Client: The target is the HI0074 family nucleotidyltransferase substrate-binding subunit from Rhodothermus marinus: MELNRVQERLAVARRAVRTLQAVLQVQPVTDIVRDAAIQRFEYSFETTWKAAQHFLRVFEAIEAASPRQVIRAAFQAGLLDEPEARQALAMLQDRNMTVHTYNEALARTLFARLQDYAALMDRWLQRMETRLNTSFL

The starting nanobody, numbered sequentially, is: QVQLQESGGGLVQAGGSLRLSCAASGSTSNIYRMGWYRQAPGKQRELVAVITPRRTFYADSVKGRFTISRDNAKNTVYLQMDSLRPEDTAVYYCNAVDGTLKLESYWGQGTQVTVSS

The predicted pose of the binder on its target:
């Protein structure tokens, strides 16, 4: 059932974001904490945009094949407002840099942004969850 | 619940090589990050190299000379140290980190590496 698959993907993404939120509370901030936070951010971003991709296909009839296309379609569908869509594109750029140019300077710069990115993904997931529940009940 | 046993340290001349090993035992199923740190006399412990399923990382001072690798079947991480320099002299510590929310960290007792000129 398509609804059940979308719900399962949203649940996976929600759990991922919760692990990121938890590690961001850990003190003191060490290289171990930063590495864990960045790894959890990478997984949270992957699962969130893939959940959004499935949501858009099933409930908005929008095919989007890349994270960038998904973010733009989420804005058009009202799941993200304009400042949030800009932030999500910045988040995508930071995620891409972790694949290609990862180093200590990037790790420190990215870590400083993760609280805001986690909040963005949390809001994005909540809006999909809400729209899904309203559409079927 | 995780024990780490280092081996392979010793005395070596500058330009030489050593291979460190660290065997993990106990409750290892949740270990996602293993690595090597070092501490020279009078200095703070510093990261040398890390391995996770997604990537490896090296401190700038060792990049190109040191290689970290992992044998998952043996729960063992290795540090191949080539082109050794006197400034590489330190106690080398193995570290393992689990993926739980508390990020529990396990440390070996350390192995001395001494590089003579």
């Amino acid at each position: 059932m398509e609804l059940n698959r979308v719900q399962e993907r949203l649940a996976v993404a929600r759990r991922a974001v919760r692990t990121l939120q938890a590690v961001l509370q850990v003190q003191p901030v060490t290289d171990i904490v930063r590495d864990a936070a960045i790894q959890r951010f990478e997984y949270s971003f992957e699962t969130t945009w893939k959940a959004a991709q499935h949501f858009l296909r099933v409930f908005e009839a929008i095919e989007a094949a890349s994270p960038r296309q998904v973010i733009r379609a989420a804005f058009q569908a009202g799941l993200l407002d304009e400042p949030e869509a800009r932030q999500a594109l910045a988040m995508l750029q930071d995620r891409n840099m972790t694949v290609h140019t990862y180093n200590e300077a990037l790790a420190r710069t990215l870590f400083a942004r993760l609280q805001d990115y986690a909040a963005l993904m949390d809001r994005w997931l909540q809006r999909m969850e809400t729209r899904l529940n309203t559409s079927f009940l | 619940q995780v024990q780490l046993q280092e081996s392979g340290g010793g005395l070596v001349q500058a330009g030489g090589s050593l291979r460190l090993s660290c065997a993990a035992s106990g409750s290892t199923s949740n270990i996602y990050r293993m690595g090597w740190y070092r501490q020279a006399p009078g200095k703070q412990r510093e990261l040398v190299a890390v391995i996770t399923p997604r990537r490896t990382f090296y401190a700038d001072s060792v990049k190109g000379r040191f290689t970290i690798s992992r044998d998952n079947a043996k729960n063992t991480v290795y540090l191949q140290m080539d082109s050794l320099r006197p400034e590489d002299t330190a106690v080398y510590y193995c570290n393992a980190v689990d993926g739980t929310l508390k990020l529990e960290s396990y440390w070996g007792q350390g192995t001395q590496v001494t590089v003579s000129s």

Consultant: The structures and binding effects are all computed rather than measured, so they may be mistaken.

Client: The binder's R55, in CDR2, forms a salt bridge with the target's E42 and rests against Y102. What does R55T do?

Consultant: This mutant is predicted to bind worse, with no reliable pose. Threonine is probably too short to reach E42.

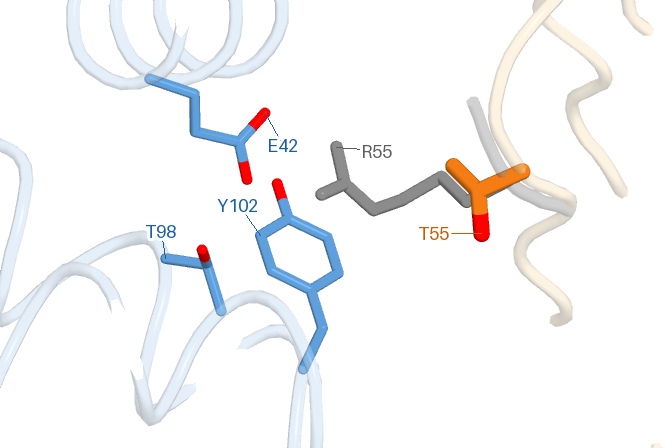
R55T overlaid on the incumbent's pose near E42, T98 and Y102, with the old side chain gray, the new one orange and target residues blue. The close-ups each come from a single predicted structure, whose polar contacts are dashed; the description keeps to bonds found in a majority of the models.

Client: What about R55Y, putting a ring beside the target's E42 and Y102?

Consultant: Predicted binding is worse, and the placement is uncertain. Bulk alone apparently cannot substitute for the interaction with E42.

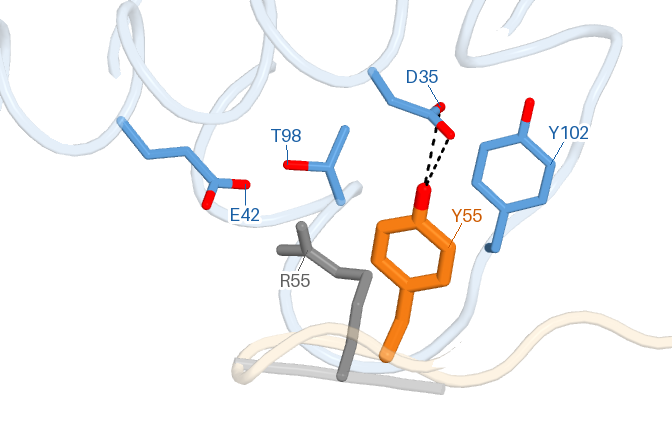
R55Y with the target's D35, E42, T98 and Y102.

Client: In CDR1, R33 makes salt bridges to the target's D31 and D35 and touches I32. How does R33K fare?

Consultant: It is predicted to bind worse and lacks a dependable pose. Lysine keeps the charge, but arginine's broad guanidinium group may be needed to engage both aspartates.

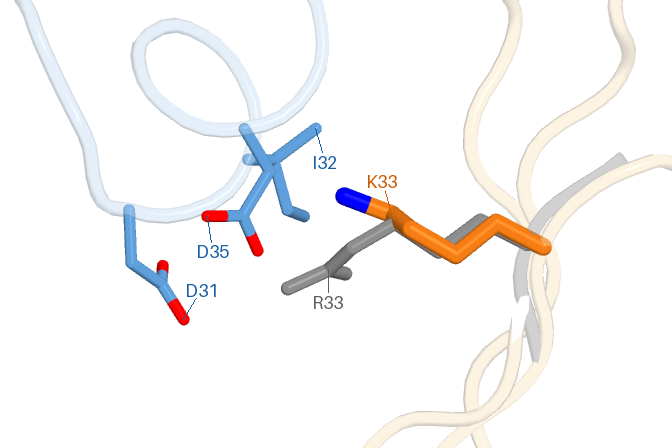
R33K overlaid on the incumbent's pose near the target's D31, I32 and D35.

Client: L101, in CDR3, lies against the target's T19 and A22. And L101Q?

Consultant: The prediction is worse binding, with no clear docking position. A polar amide probably suits this small, largely nonpolar patch less than leucine does.

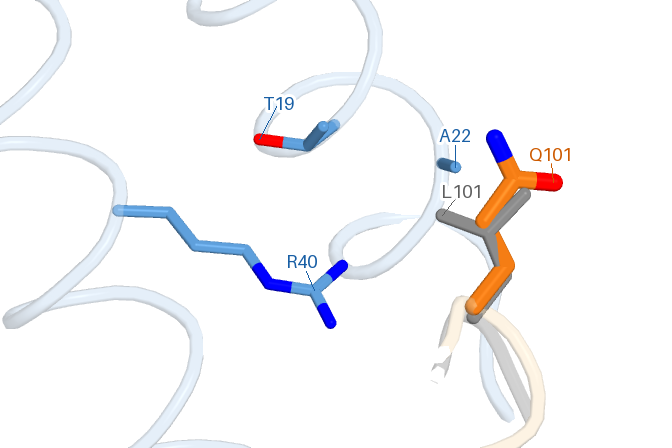
L101Q with the target's T19, A22 and R40.

Client: Back at the arginine that meets the target's E42 and Y102, what comes of R55S?

Consultant: Serine is expected to bind worse, and its pose is unresolved. Like threonine, it likely falls short of both partners. The starting design remains the incumbent.

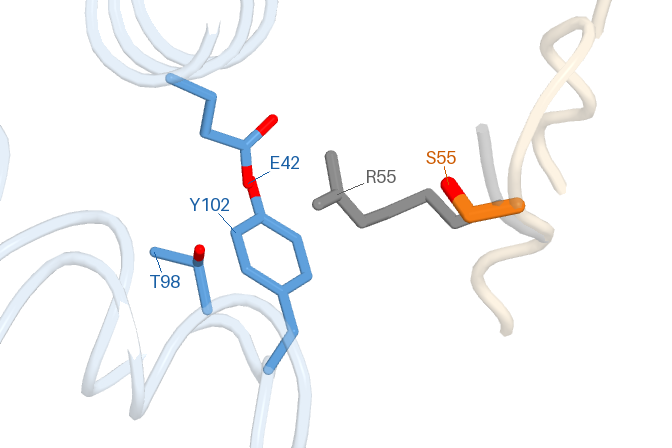
R55S overlaid on the incumbent's pose near the target's E42, T98 and Y102.

Client: Y32, in CDR1, leans on the target's Q39. What happens with Y32W?

Consultant: This mutant is predicted to bind far better and becomes the incumbent. Tryptophan covers D35 and A36 as well as Q39, and the binder's neighboring R33 now packs against D35 too. The larger ring probably buries more of this helix face.

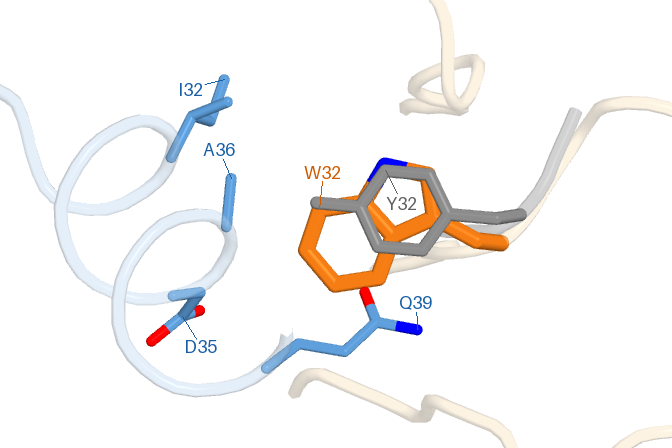
Y32W with the target's I32, D35, A36 and Q39.

Client: With W32 lying across the target's D35, A36 and Q39, what does W32K do?

Consultant: Modelled binding is far worse, without a trustworthy pose. Although D35 offers an opposite charge, a flexible lysine presumably cannot replace the broad, flat ring.

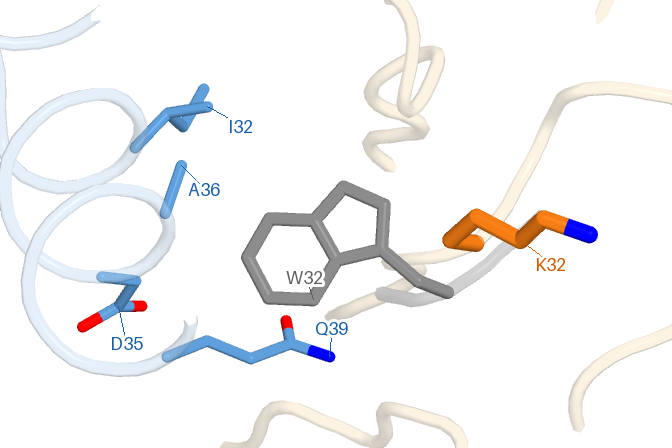
W32K with the target's I32, D35, A36 and Q39.

Client: And W32S, at that same helix face?

Consultant: It is also predicted to bind far worse, and no convincing arrangement emerges. Serine would likely leave the surface under the ring uncovered.

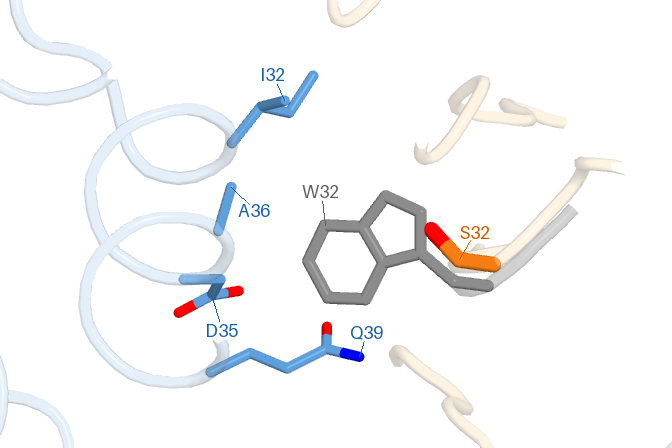
W32S with the target's I32, D35, A36 and Q39.

Client: In the incumbent, R55 hydrogen-bonds to the backbone of the target's T98, besides contacting E42 and Y102. What about R55H?

Consultant: Predicted binding is about the same, so the incumbent keeps arginine. Histidine hydrogen-bonds to E42 and nestles against E42, T98 and Y102. This suggests that a full salt bridge is dispensable if a polar link and close packing remain.

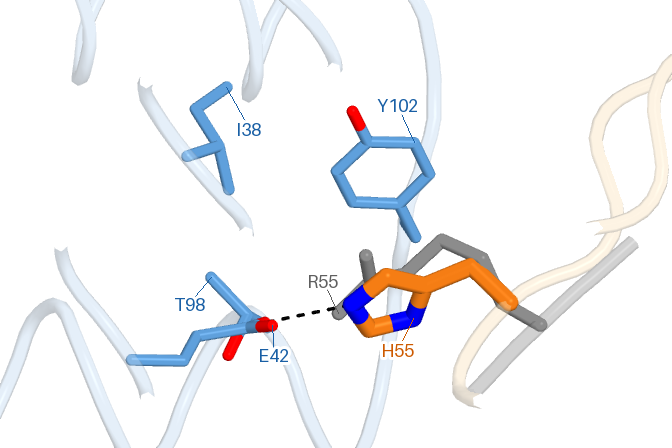
R55H with the target's I38, E42, T98 and Y102.

Client: How does R55Y fare with W32 present, replacing those same arginine contacts?

Consultant: Once more it is predicted to bind worse. Tyrosine still touches the target's Y102 but loses E42 and T98. The contrast with histidine suggests that holding those partners matters more than having a ring.

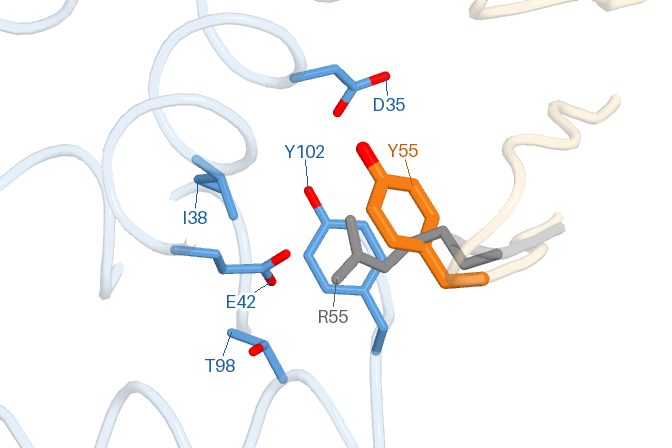
R55Y with the target's D35, I38, E42, T98 and Y102.

Client: R33 pairs with the target's D31 and D35 and packs against I32 and D35. What does R33I do?

Consultant: Far worse binding is predicted, with no settled pose. Isoleucine might suit I32, but it would leave both aspartates without their positive partner.

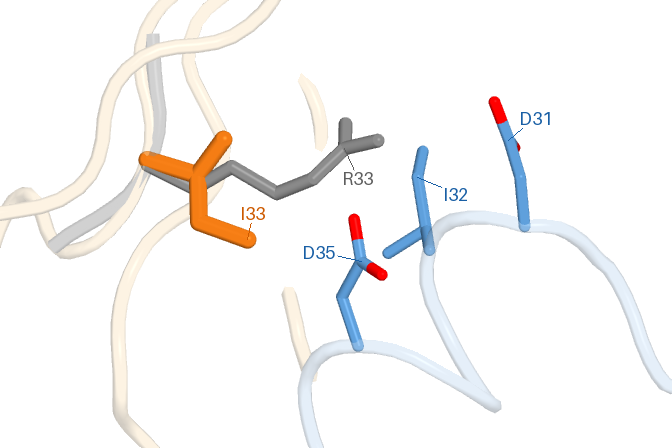
R33I overlaid on the incumbent's pose near the target's D31, I32 and D35.

Client: What if W32N replaces the ring over the target's D35, A36 and Q39?

Consultant: That mutant is expected to bind far worse. Asparagine hydrogen-bonds to Q39 but gives up the packing, which appears to be the more valuable contribution.

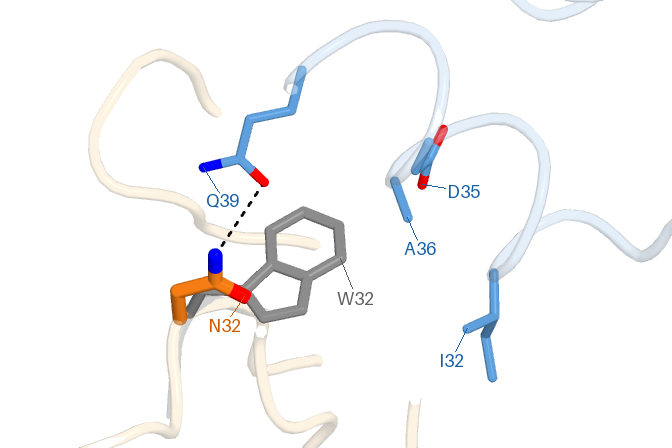
W32N with the target's I32, D35, A36 and Q39.

Client: And R33L, where arginine meets the target's two aspartates and I32?

Consultant: Leucine is predicted to bind far worse and cannot be placed with confidence. As with isoleucine, losing the salt bridges is the likely cause.

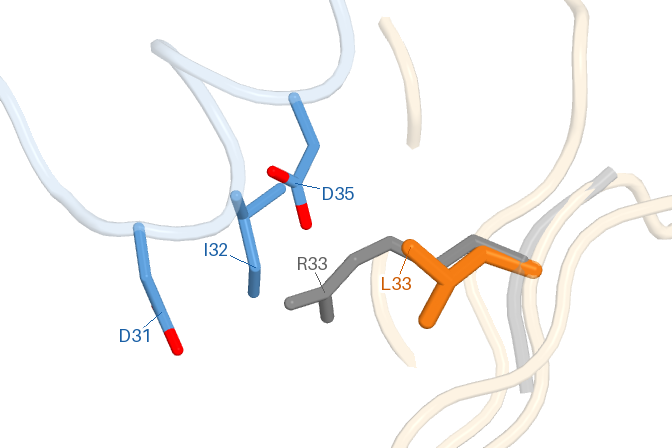
R33L overlaid on the incumbent's pose near the target's D31, I32 and D35.

Client: S105, in CDR3, only grazes the target's I32. What comes of S105F?

Consultant: The prediction is far worse binding and an uncertain pose. The ring might crowd the interface or disturb the loop, but the contacts don't explain the result.

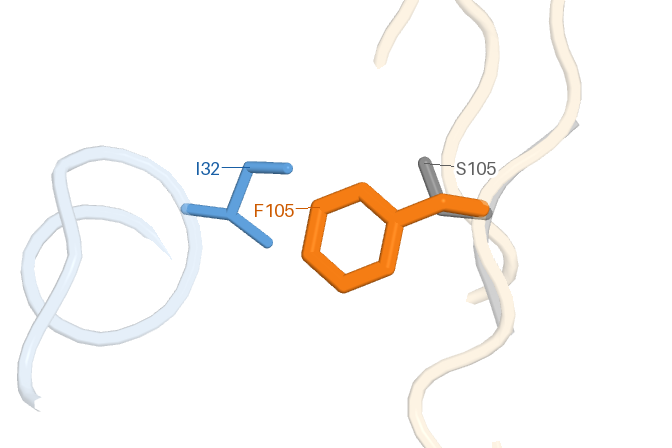
S105F overlaid on the incumbent's pose near the target's I32.

Client: What about R55D, at the position facing the target's E42, T98 and Y102?

Consultant: It is predicted to bind far worse, with no reliable placement. Aspartate is short and negative, so attraction to E42 probably turns into repulsion.

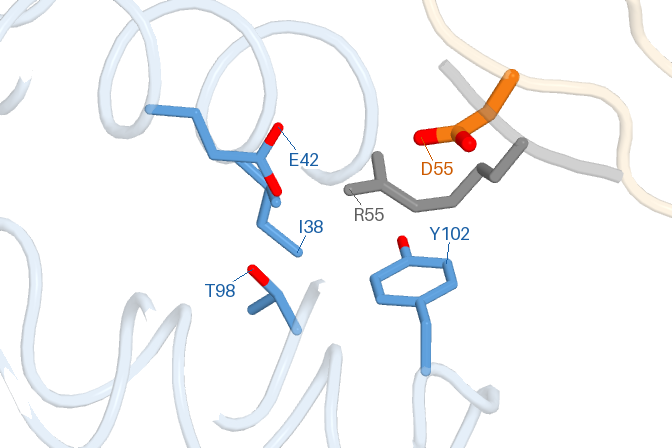
R55D with the target's I38, E42, T98 and Y102.

Client: F57, in CDR2, just brushes the target's N103 and E104. How does F57Y fare?

Consultant: This replacement is predicted to bind far better and joins W32 in the incumbent. Tyrosine hydrogen-bonds to the target's D35 and packs against D35, Y102 and E104, while the binder's framework L47 gains contact with D31. The added hydroxyl probably anchors a ring that was only loosely engaged.

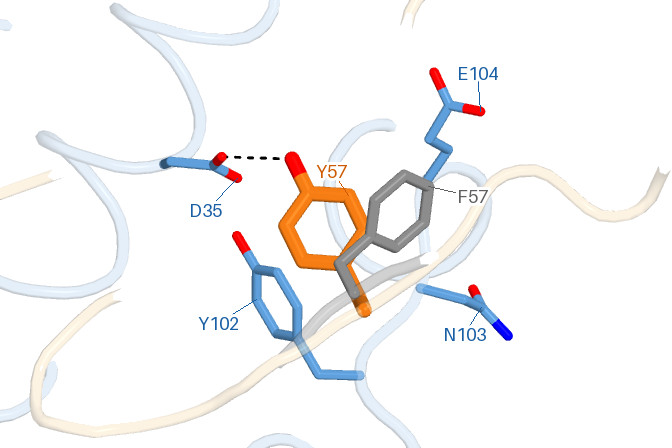
F57Y with the target's D35, Y102, N103 and E104.

Client: A59, also in CDR2, has only a glancing contact with the target's E104. What does A59R do?

Consultant: Predicted binding is essentially unchanged, and alanine stays. Arginine likewise just skims E104 and forms no salt bridge, so a nearby opposite charge seems insufficient by itself.

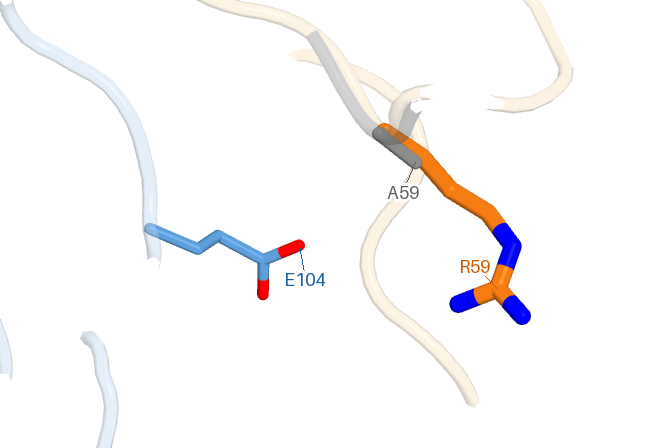
A59R with the target's E104.

Client: Which design comes out best overall?

Consultant: The one carrying Y32W and F57Y. It is predicted to bind far better than the start, though confidence in its interface is only moderate. Its sequence is: QVQLQESGGGLVQAGGSLRLSCAASGSTSNIWRMGWYRQAPGKQRELVAVITPRRTYYADSVKGRFTISRDNAKNTVYLQMDSLRPEDTAVYYCNAVDGTLKLESYWGQGTQVTVSS

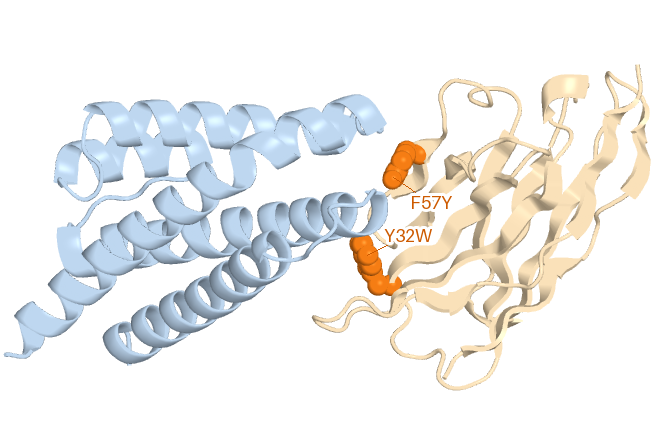
The final complex, with the target pale blue, the binder pale orange and the side chains of Y32W and F57Y as orange spheres.

Client: What does this target want from a binder?

Consultant: The predictions favor concentrating on the target's helix from D31 to E42, with D35 as a hub. On the binder, they favor tryptophan at 32 to cover that helix, arginine at 33 to pair with D31 and D35, and tyrosine at 57 to hydrogen-bond to D35 while packing against Y102 and E104. Position 55 does best with arginine or histidine, engaging E42, T98 and Y102, and position 101 prefers leucine to glutamine beside T19.

The model also has the binder's Y37 and L47 against D31, R54 paired with E42, V97 on I32, and L103 on V33 and A36, though no mutant tests them.

The predictions argue against small or flexible polar residues at 32, lysine or aliphatic residues at 33, short residues or tyrosine at 55, and phenylalanine at 105. Added charge or bulk seems to help only where it makes a well-fitted contact.